# Fitting a nanobody to a CheX-like domain

How does a binder cover a greasy surface while accommodating the charges around it? That is the problem posed by our target, a chemotaxis phosphatase CheX-like domain-containing protein from Arenicella. Leucines, a proline and tyrosines offer nonpolar surface, but close by lie acidic and basic groups that need either water or a suitable partner.

Target sequence: MKDLQHITTFLDGVSRYFAHVSKDRKSLELGTPYLVRNHEQLGLDLTGAIAISGKTKGFVFFSSSRALLKYLLLSLGESEFSDQYMSDIVGEVANTISGNVRKTLGPEFHISTPKVISGHLDNDSLKPERLSYVLPLKWRGNTAQLIVSLDSIDARE

Starting nanobody (VHH) sequence: EVQLQASGGGLVQPGGSLRLSCAASGIISNIIVMSWYRQAPGKQREVVATILGAGITEYQDSVEGRFTISRDMAKNTVYLQMNSLKPEDTAVYFCNAIGYSGGKTDYWGQGTQVTVSS

Folding the sequences together gives this model.
């Protein structure tokens, strides 16, 4: 029984990125977490994906609306909102999650370089009958999700 | 100033039941995870049950089917219903809350003793 404790590590990585970008009261807002089956539609406009292996196995996704990514780019001083820049920023958020996982969970976990996915999460590695946790996020009124799909997740819905 | 207060412990015979509660006082924004831990004498503190959000739960194998964690979101209170208690459940039980308000904050309550013996 360790999967829910790991989720706080992933969430901490996302929260640290947004705290770095925003130094005021417009911090990351958390919605009520829920479970979805992996065969259901997952993900928003752009997603940074991290594969985790070793002691536990699976994927962590930071999925975001384009509106949120545009606001992030503005907050970082960028004036261009190309697909390349939005892909780069979603990848940076995912990379922050990876760094926090390495720091907190240690070398027993192998973590991939983030992969950027557009649209639906159509990952053949996800078992369609298994569940994923979805943690809804808002930042300055814009939508994102942290999606956690670990093989060891034992969900009791 | 946030404080967690655990209560409901006591002495009970094997097979009995207890209901623990843990109330948070003060302002806690974005509490995401609440857990019950226990620590038996001479042993490390171990997680017993965890609740994410309003109803996503996870249990230690030795208590699954016997213990139920639940949460009152309006009162920021977590409960542990313990049924079919065994002598190996004897421990001090602690509640924990993890919140996010500009960063991660980890809150611990004072423990409550649960003793299961004849």
């Amino acid at each position: 029984m360790k999967d829910l404790q790991h989720i706080t590590t992933f969430l901490d990585g996302v929260s640290r990125y947004f705290a770095h970008v925003s130094k005021d009261r417009k911090s990351l807002e958390l919605g009520t977490p829920y479970l979805v089956r992996n065969h259901e539609q997952l993900g928003l406009d752009l997603t940074g994906a991290i594969a985790i292996s070793g002691k536990t196995k699976g994927f962590v996704f930071f999925s975001s609306s384009r509106a949120l990514l545009k606001y992030l780019l503005l907050s970082l001083g960028e004036s261009e909102f190309s697909d390349q820049y939005m892909s780069d920023i979603v990848g940076e958020v995912a990379n922050t999650i990876s760094g926090n996982v390495r720091k907190t969970l240690g070398p027993e976990f192998h973590i991939s370089t983030p992969k950027v996915i557009s649209g639906h999460l159509d990952n053949d590695s996800l078992k369609p009958e298994r569940l994923s946790y979805v943690l809804p996020l808002k930042w300055r009124g814009n939508t994102a999700q942290l999606i956690v799909s670990l093989d060891s997740i034992d969900a009791r819905e | 100033e946030v404080q967690l207060q655990a209560s409901g412990g006591g002495l009970v015979q094997p097979g009995g039941s207890l209901r623990l509660s843990c109330a948070a006082s003060g302002i806690i924004s974005n509490i995401i995870v609440m857990s019950w831990y226990r620590q038996a004498p001479g042993k490390q503190r171990e997680v017993v049950a965890t609740i994410l959000g309003a109803g996503i739960t996870e249990y230690q194998d030795s208590v699954e089917g016997r213990f139920t964690i639940s949460r009152d979101m309006a009162k920021n209170t977590v409960y542990l219903q313990m049924n079919s208690l065994k002598p190996e459940d004897t421990a001090v039980y602690f509640c924990n809350a993890i919140g996010y308000s500009g960063g991660k904050t980890d809150y611990w309550g004072q423990g409550t003793q649960v003793t299961v013996s004849s």

Every structure and every verdict on binding here comes from computation, with no experiment behind it. Numbering runs sequentially along each chain and follows no antibody scheme.

At the start, the binder's CDR2 lays T50, L52 and I56 across a patch formed by target L4, P33, Y34, L35 and Y133, while binder E58 hydrogen-bonds to the backbone of the target's first helix. I32 in CDR1 and Y100 in CDR3 both meet target L30. Each round is compared with the reference, the best design so far.

## Round 1: I98L

What happens to binding if we go with I98L?

Result: Predicted binding gets weaker. I98, in CDR3, has no steady target contact, and the leucine variant cannot be placed with confidence, so contacts do not explain the loss. We keep isoleucine.

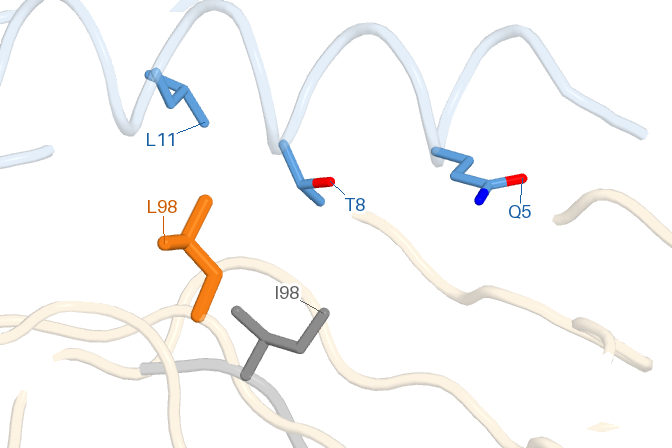
I98L is shown with the old side chain gray, the new one orange, and target Q5, T8 and L11 blue. These views use one predicted model apiece and draw its polar contacts as dashes; the discussion ignores those that don't recur across predictions.

## Round 2: T50E

Does T50E bring about stronger binding than that of the reference?

Result: No, modelled binding weakens sharply. Binder T50 rests against target L4, and with glutamate no reliable pose emerges. Pressing a carboxylate against a leucine probably strips away its water without supplying a partner. Threonine stays.

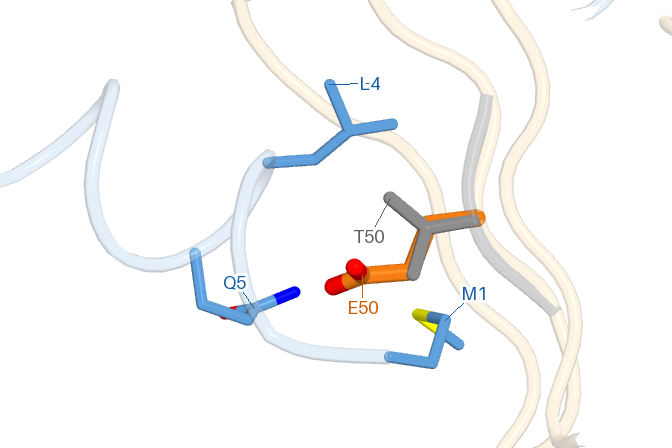
T50E is laid onto the reference pose beside target M1, L4 and Q5.

## Round 3: N30F

Frankly, is N30F bad news for binding?

Result: Yes, predicted binding suffers badly. N30, in CDR1, only grazes target loop residues L28, E29 and L30, and the variant finds no convincing fit. A bulky ring may lack room here, and it cannot hydrogen-bond as an amide can. We retain asparagine.

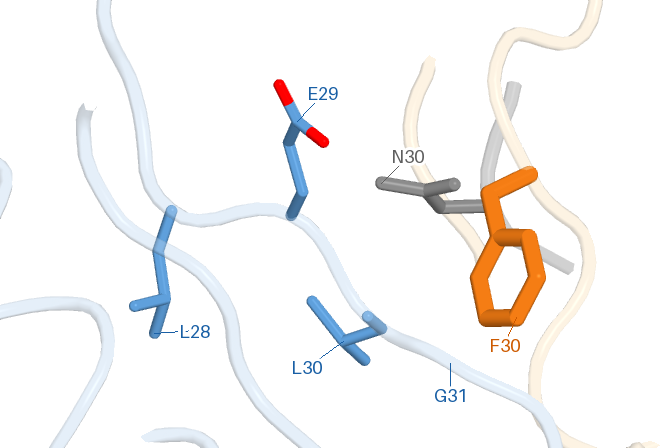
N30F is overlaid on the reference pose near target L28, E29, L30 and G31.

## Round 4: L52I

Relative to the reference, would L52I be expected to raise or lower binding?

Result: Lower it, most likely. Binder L52 nestles against target L4, P33 and Y133, whereas the isoleucine variant's placement is uncertain. Both side chains are hydrophobic and equal in size, so shape probably matters: isoleucine branches closer to the backbone. Leucine stays.

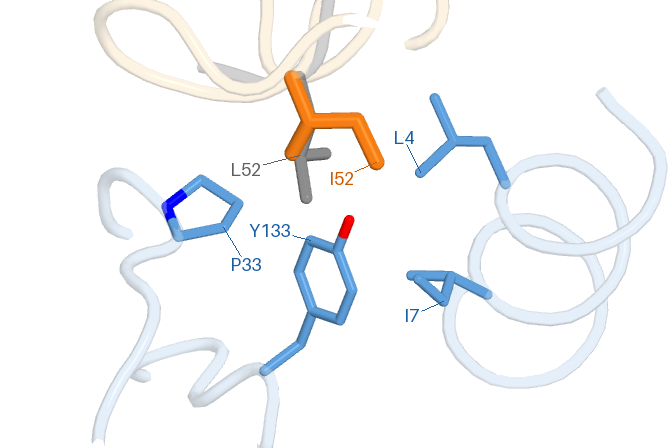
L52I appears among target L4, I7, P33 and Y133.

## Round 5: G53R

Does G53R give this binder better affinity than the reference has?

Result: No, far poorer predicted affinity. G53, in CDR2, just brushes target P33, and arginine leaves no trustworthy complex to inspect. The loop may need glycine's small size or its backbone freedom, and we keep it.

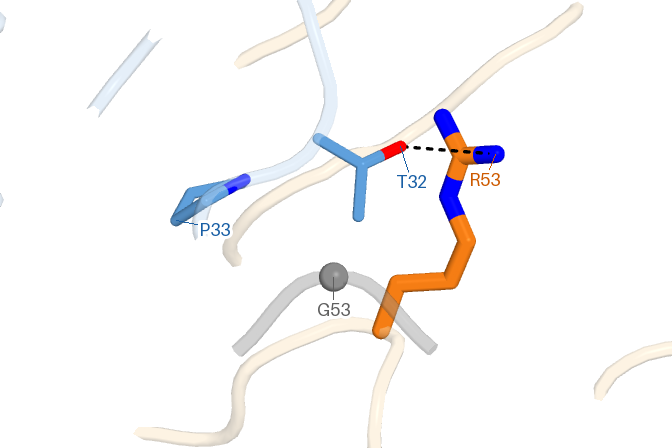
G53R is shown beside target T32 and P33.

## Round 6: L52P

How does the binder with L52P compare with the reference?

Result: It is predicted to underperform by a wide margin. Leucine's fit against target L4, P33 and Y133 gives way to an unsettled pose. Proline has less reach and constrains the backbone, so it may both uncover the patch and distort CDR2. The reference stands.

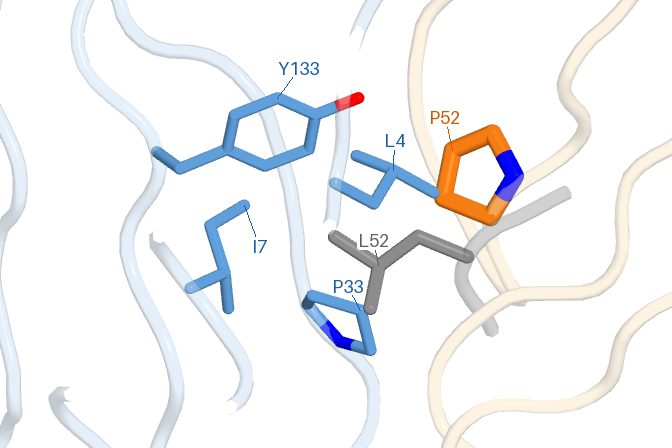
L52P is drawn with target L4, I7, P33 and Y133.

## Round 7: L52F/Y100F

What happens to binding if we combine L52F and Y100F?

Result: Computed binding gets much weaker. In the reference, binder L52 meets target L4, P33 and Y133, and binder Y100 covers target L11, D12, S15 and L30. The double mutant has no dependable pose. A ring at position 52 might crowd its neighbours, but this round cannot separate the mutations. We discard the pair.

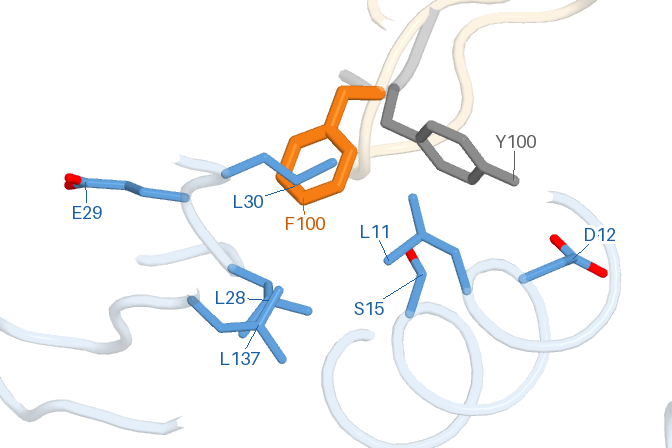
Y100F is laid onto the reference pose near target L11, D12, S15 and L30.

## Round 8: Y100F/K104N

Does Y100F/K104N bring about stronger binding than that of the reference?

Result: Yes, stronger binding is predicted. Binder F100 keeps tyrosine's contacts with target L11, S15 and L30, leaves D12, and reaches L28 and E29. Binder N104 lies against target D12, as lysine does, and adds a hydrogen bond to the backbone of target T8.

A ring without a hydroxyl may suit the leucines, and the new bond may help, though neither mutation can claim the gain alone. In hindsight, L52F looks the likelier culprit in round 7. Y100F/K104N becomes the reference.

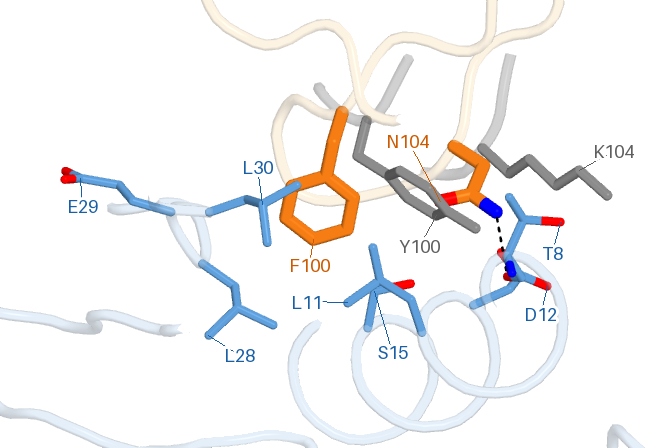
Y100F/K104N is shown with target T8, L11, D12, S15, L28, E29 and L30.

## Round 9: E58R

Plainly put, is E58R bad news for binding?

Result: Yes, modelled binding suffers severely. Binder E58 sits near the like charge of target D3, so a reversal looks attractive. But the glutamate also touches target M1 and L4 and hydrogen-bonds to the backbone from M1 through L4, while the arginine variant has no credible placement. The start of a helix exposes NH groups that favor a carboxylate, which probably outweighs the repulsion. Glutamate stays.

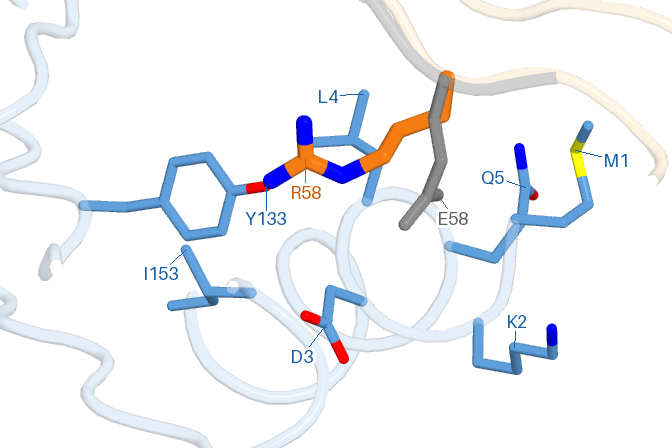
E58R is overlaid on the reference pose beside target M1, K2, D3 and L4.

## Round 10: F100Y/G103D

Would F100Y/G103D be expected to raise or lower binding relative to the reference?

Result: Lower it, most likely, and by a lot. Binder F100 lies against target L11, S15 and the loop from L28 to L30, while binder G103 skims target S15. The variant's contacts cannot be assigned reliably. The restored hydroxyl, an aspartate where space may be tight, or both could be responsible. Neither is kept.

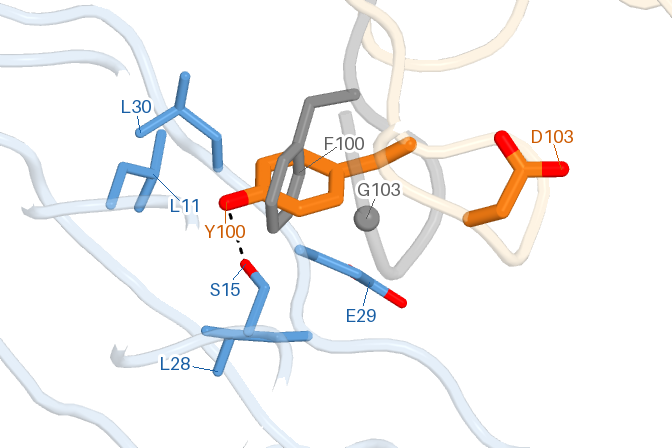
F100Y/G103D appears with target L11, S15, L28, E29 and L30.

## Round 11: S101E

Does S101E give better affinity for the target than the reference has?

Result: Yes, better predicted affinity. S101, in CDR3, makes no lasting contact, but glutamate reaches K26 in a target loop, resting against it and forming a salt bridge. Added length and complementary charge plausibly explain the gain. Elsewhere, binder E58 now leans on target D3. We carry S101E forward.

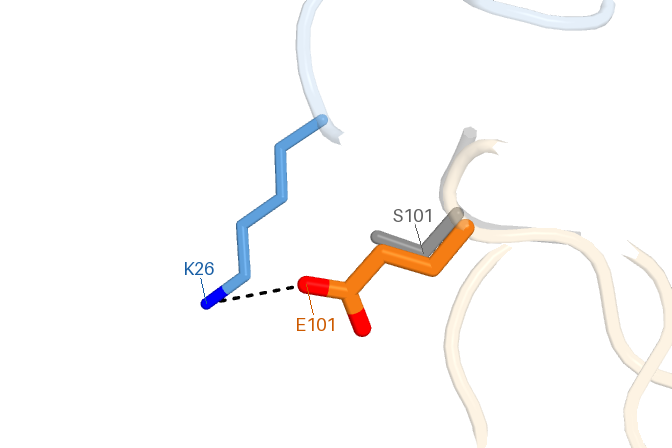
S101E is shown beside target K26.

## Round 12: N104K

How does the binder with N104K measure up to the reference?

Result: It is expected to fall far short. Binder N104 bonds to the backbone of target T8 and touches D12, and restoring lysine leaves the pose in doubt. This single change suggests that position 104 contributes to the gain in round 8, and that a positive charge near target D12 is not enough. The reference is unchanged.

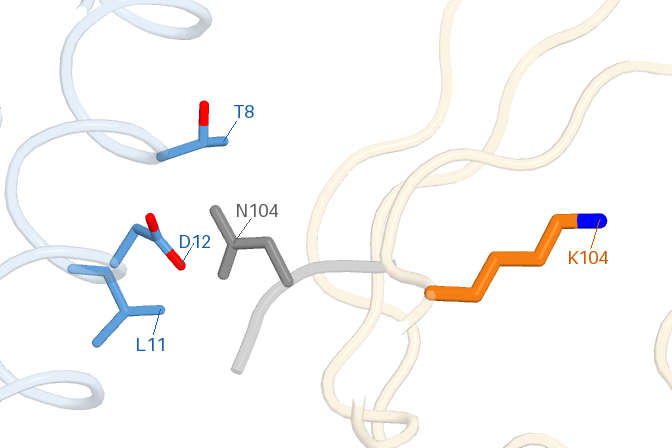
N104K is laid onto the reference pose near target T8, L11 and D12.

## Round 13: N104R

What happens to binding if we go with N104R?

Result: Predicted binding improves. Asparagine's bond to the target backbone gives way to arginine's own hydrogen bond with T8. Binder R104 still lies against target D12 and now bonds to it through its own backbone. Since lysine carries the same charge, hydrogen-bonding geometry is the likelier explanation.

The wider interface shifts too. Binder I32 gains target P33, and binder F100 gains target T8 and D12. Binder S35 and T50 lose hydrogen bonds to target Q5, and binder I98 loses touch with target T8. R104 joins the reference.

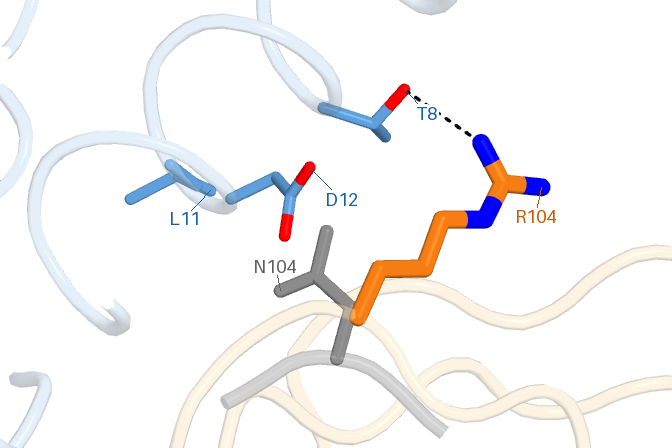
N104R is drawn with target T8, L11 and D12.

## Round 14: E58R/F100A

Does E58R/F100A produce stronger binding than the reference shows?

Result: No, computed binding weakens greatly. In the reference, binder E58 grips the start of the target's helix and forms a salt bridge with target R156, while binder F100 covers target T8, L11, D12 and L30. No clear pose survives the changes. E58R is already damaging alone in round 9, so we cannot tell what losing the ring costs. Both are dropped.

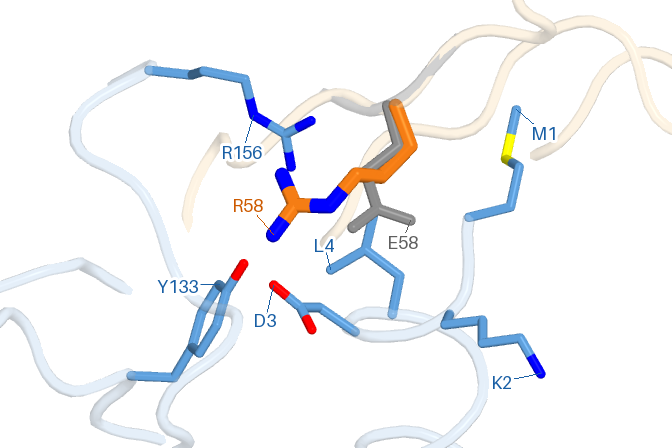
E58R is overlaid on the reference pose near target M1, D3, L4 and R156.

## Round 15: G103A/R104Y

Honestly, is G103A/R104Y bad news for binding?

Result: Yes, predicted binding suffers heavily. The backbone of binder G103 hydrogen-bonds to target S15, and binder R104 engages target T8 and D12. The variant cannot be positioned with any assurance. Alanine may strain the loop, or tyrosine may fit the helix poorly, but their effects are entangled. We keep neither.

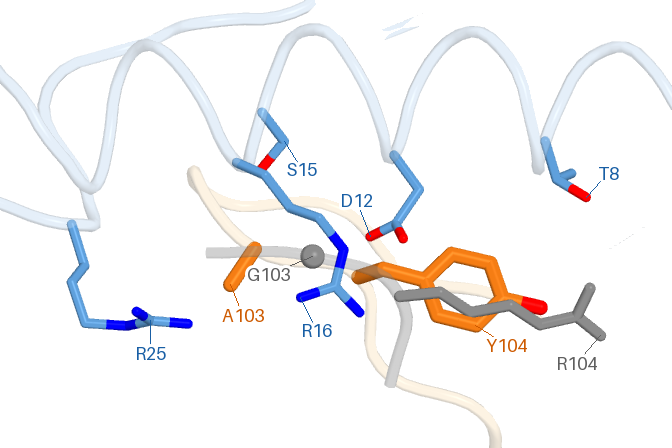
G103A/R104Y is shown with target T8, D12, S15, R16 and R25.

## Round 16: I32L

Relative to the reference, would I32L be expected to raise or lower binding?

Result: Raise it, most likely. In CDR1, leucine preserves isoleucine's contacts with target L30 and P33 and also reaches L11. Branching farther from the backbone probably fills this hydrophobic space better.

Meanwhile, binder N30 gains a hydrogen bond to the backbone of target L30, and the backbone of binder E101 bonds to target R25. Binder R104 trades its hydrogen bond with target T8 for simple packing, binder V33 leaves that threonine, and binder E58 loses its salt bridge with target R156. We carry I32L forward.

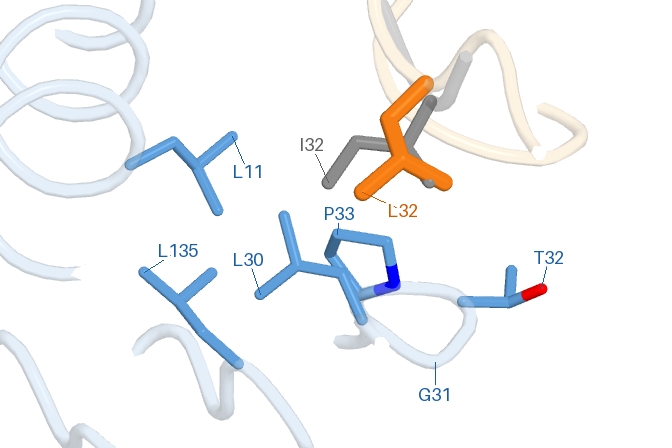
I32L appears among target L11, L30, P33 and L135.

## Round 17: L32Y

Does L32Y give this binder better affinity than the reference has?

Result: No, poorer predicted affinity. Tyrosine retains target L11, L30 and P33, adds L135, and hydrogen-bonds to the backbone of G31, while binder I56 gains target P33. However, binder N30 and E101 lose their bonds to target L30 and R25, and binder L52 loses target Y133. The larger ring seems to buy local contacts at the expense of the overall fit. Leucine stays.

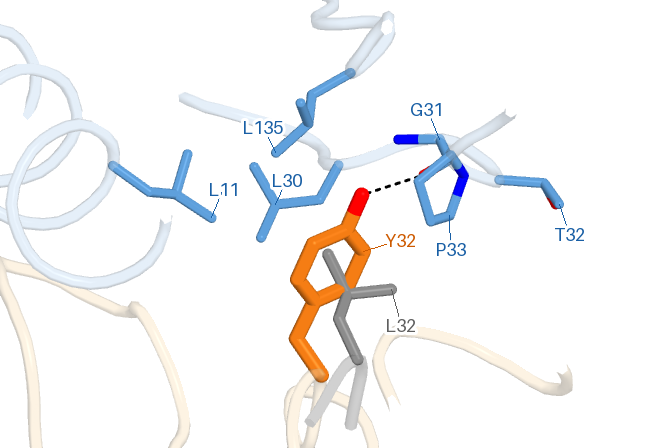
L32Y is shown with target L11, L30, G31, P33 and L135.

## What this target wants

The best design comes from round 16 and carries I32L/Y100F/S101E/K104R. It is predicted to bind far better than the start, with a confidently modelled interface.

Final sequence: EVQLQASGGGLVQPGGSLRLSCAASGIISNILVMSWYRQAPGKQREVVATILGAGITEYQDSVEGRFTISRDMAKNTVYLQMNSLKPEDTAVYFCNAIGFEGGRTDYWGQGTQVTVSS

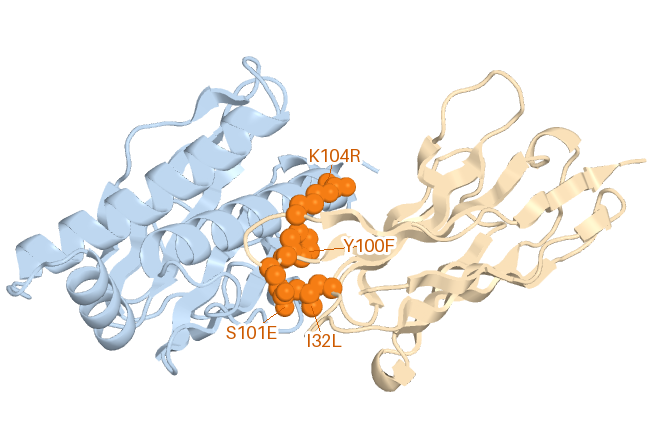
The final complex shows the target in pale blue and the binder in pale orange, with the side chains changed by I32L/Y100F/S101E/K104R as orange spheres.

The predictions favor closely fitted nonpolar side chains over the target's hydrophobic surface. Binder L52, flanked by T50 and I56, covers the patch around target L4, P33 and Y133, while binder L32 and F100 share target L11 and L30. Leucine beats isoleucine at both 32 and 52. The case for phenylalanine at 100 is less direct, since that position never changes alone.

Around this core, they favor well-placed polar groups: binder E58 at the start of the target's helix, binder E101 beside target K26, and binder R104 along target T8 and D12, with asparagine the runner-up there. Binder N30 and G103 supply further hydrogen bonds.

On the binder, the predictions argue against charge at 50, bulky replacements at 30, 32 and 53, proline at 52, arginine at 58 and lysine at 104. They reward a complementary charge only where shape and hydrogen bonding also appear to fit.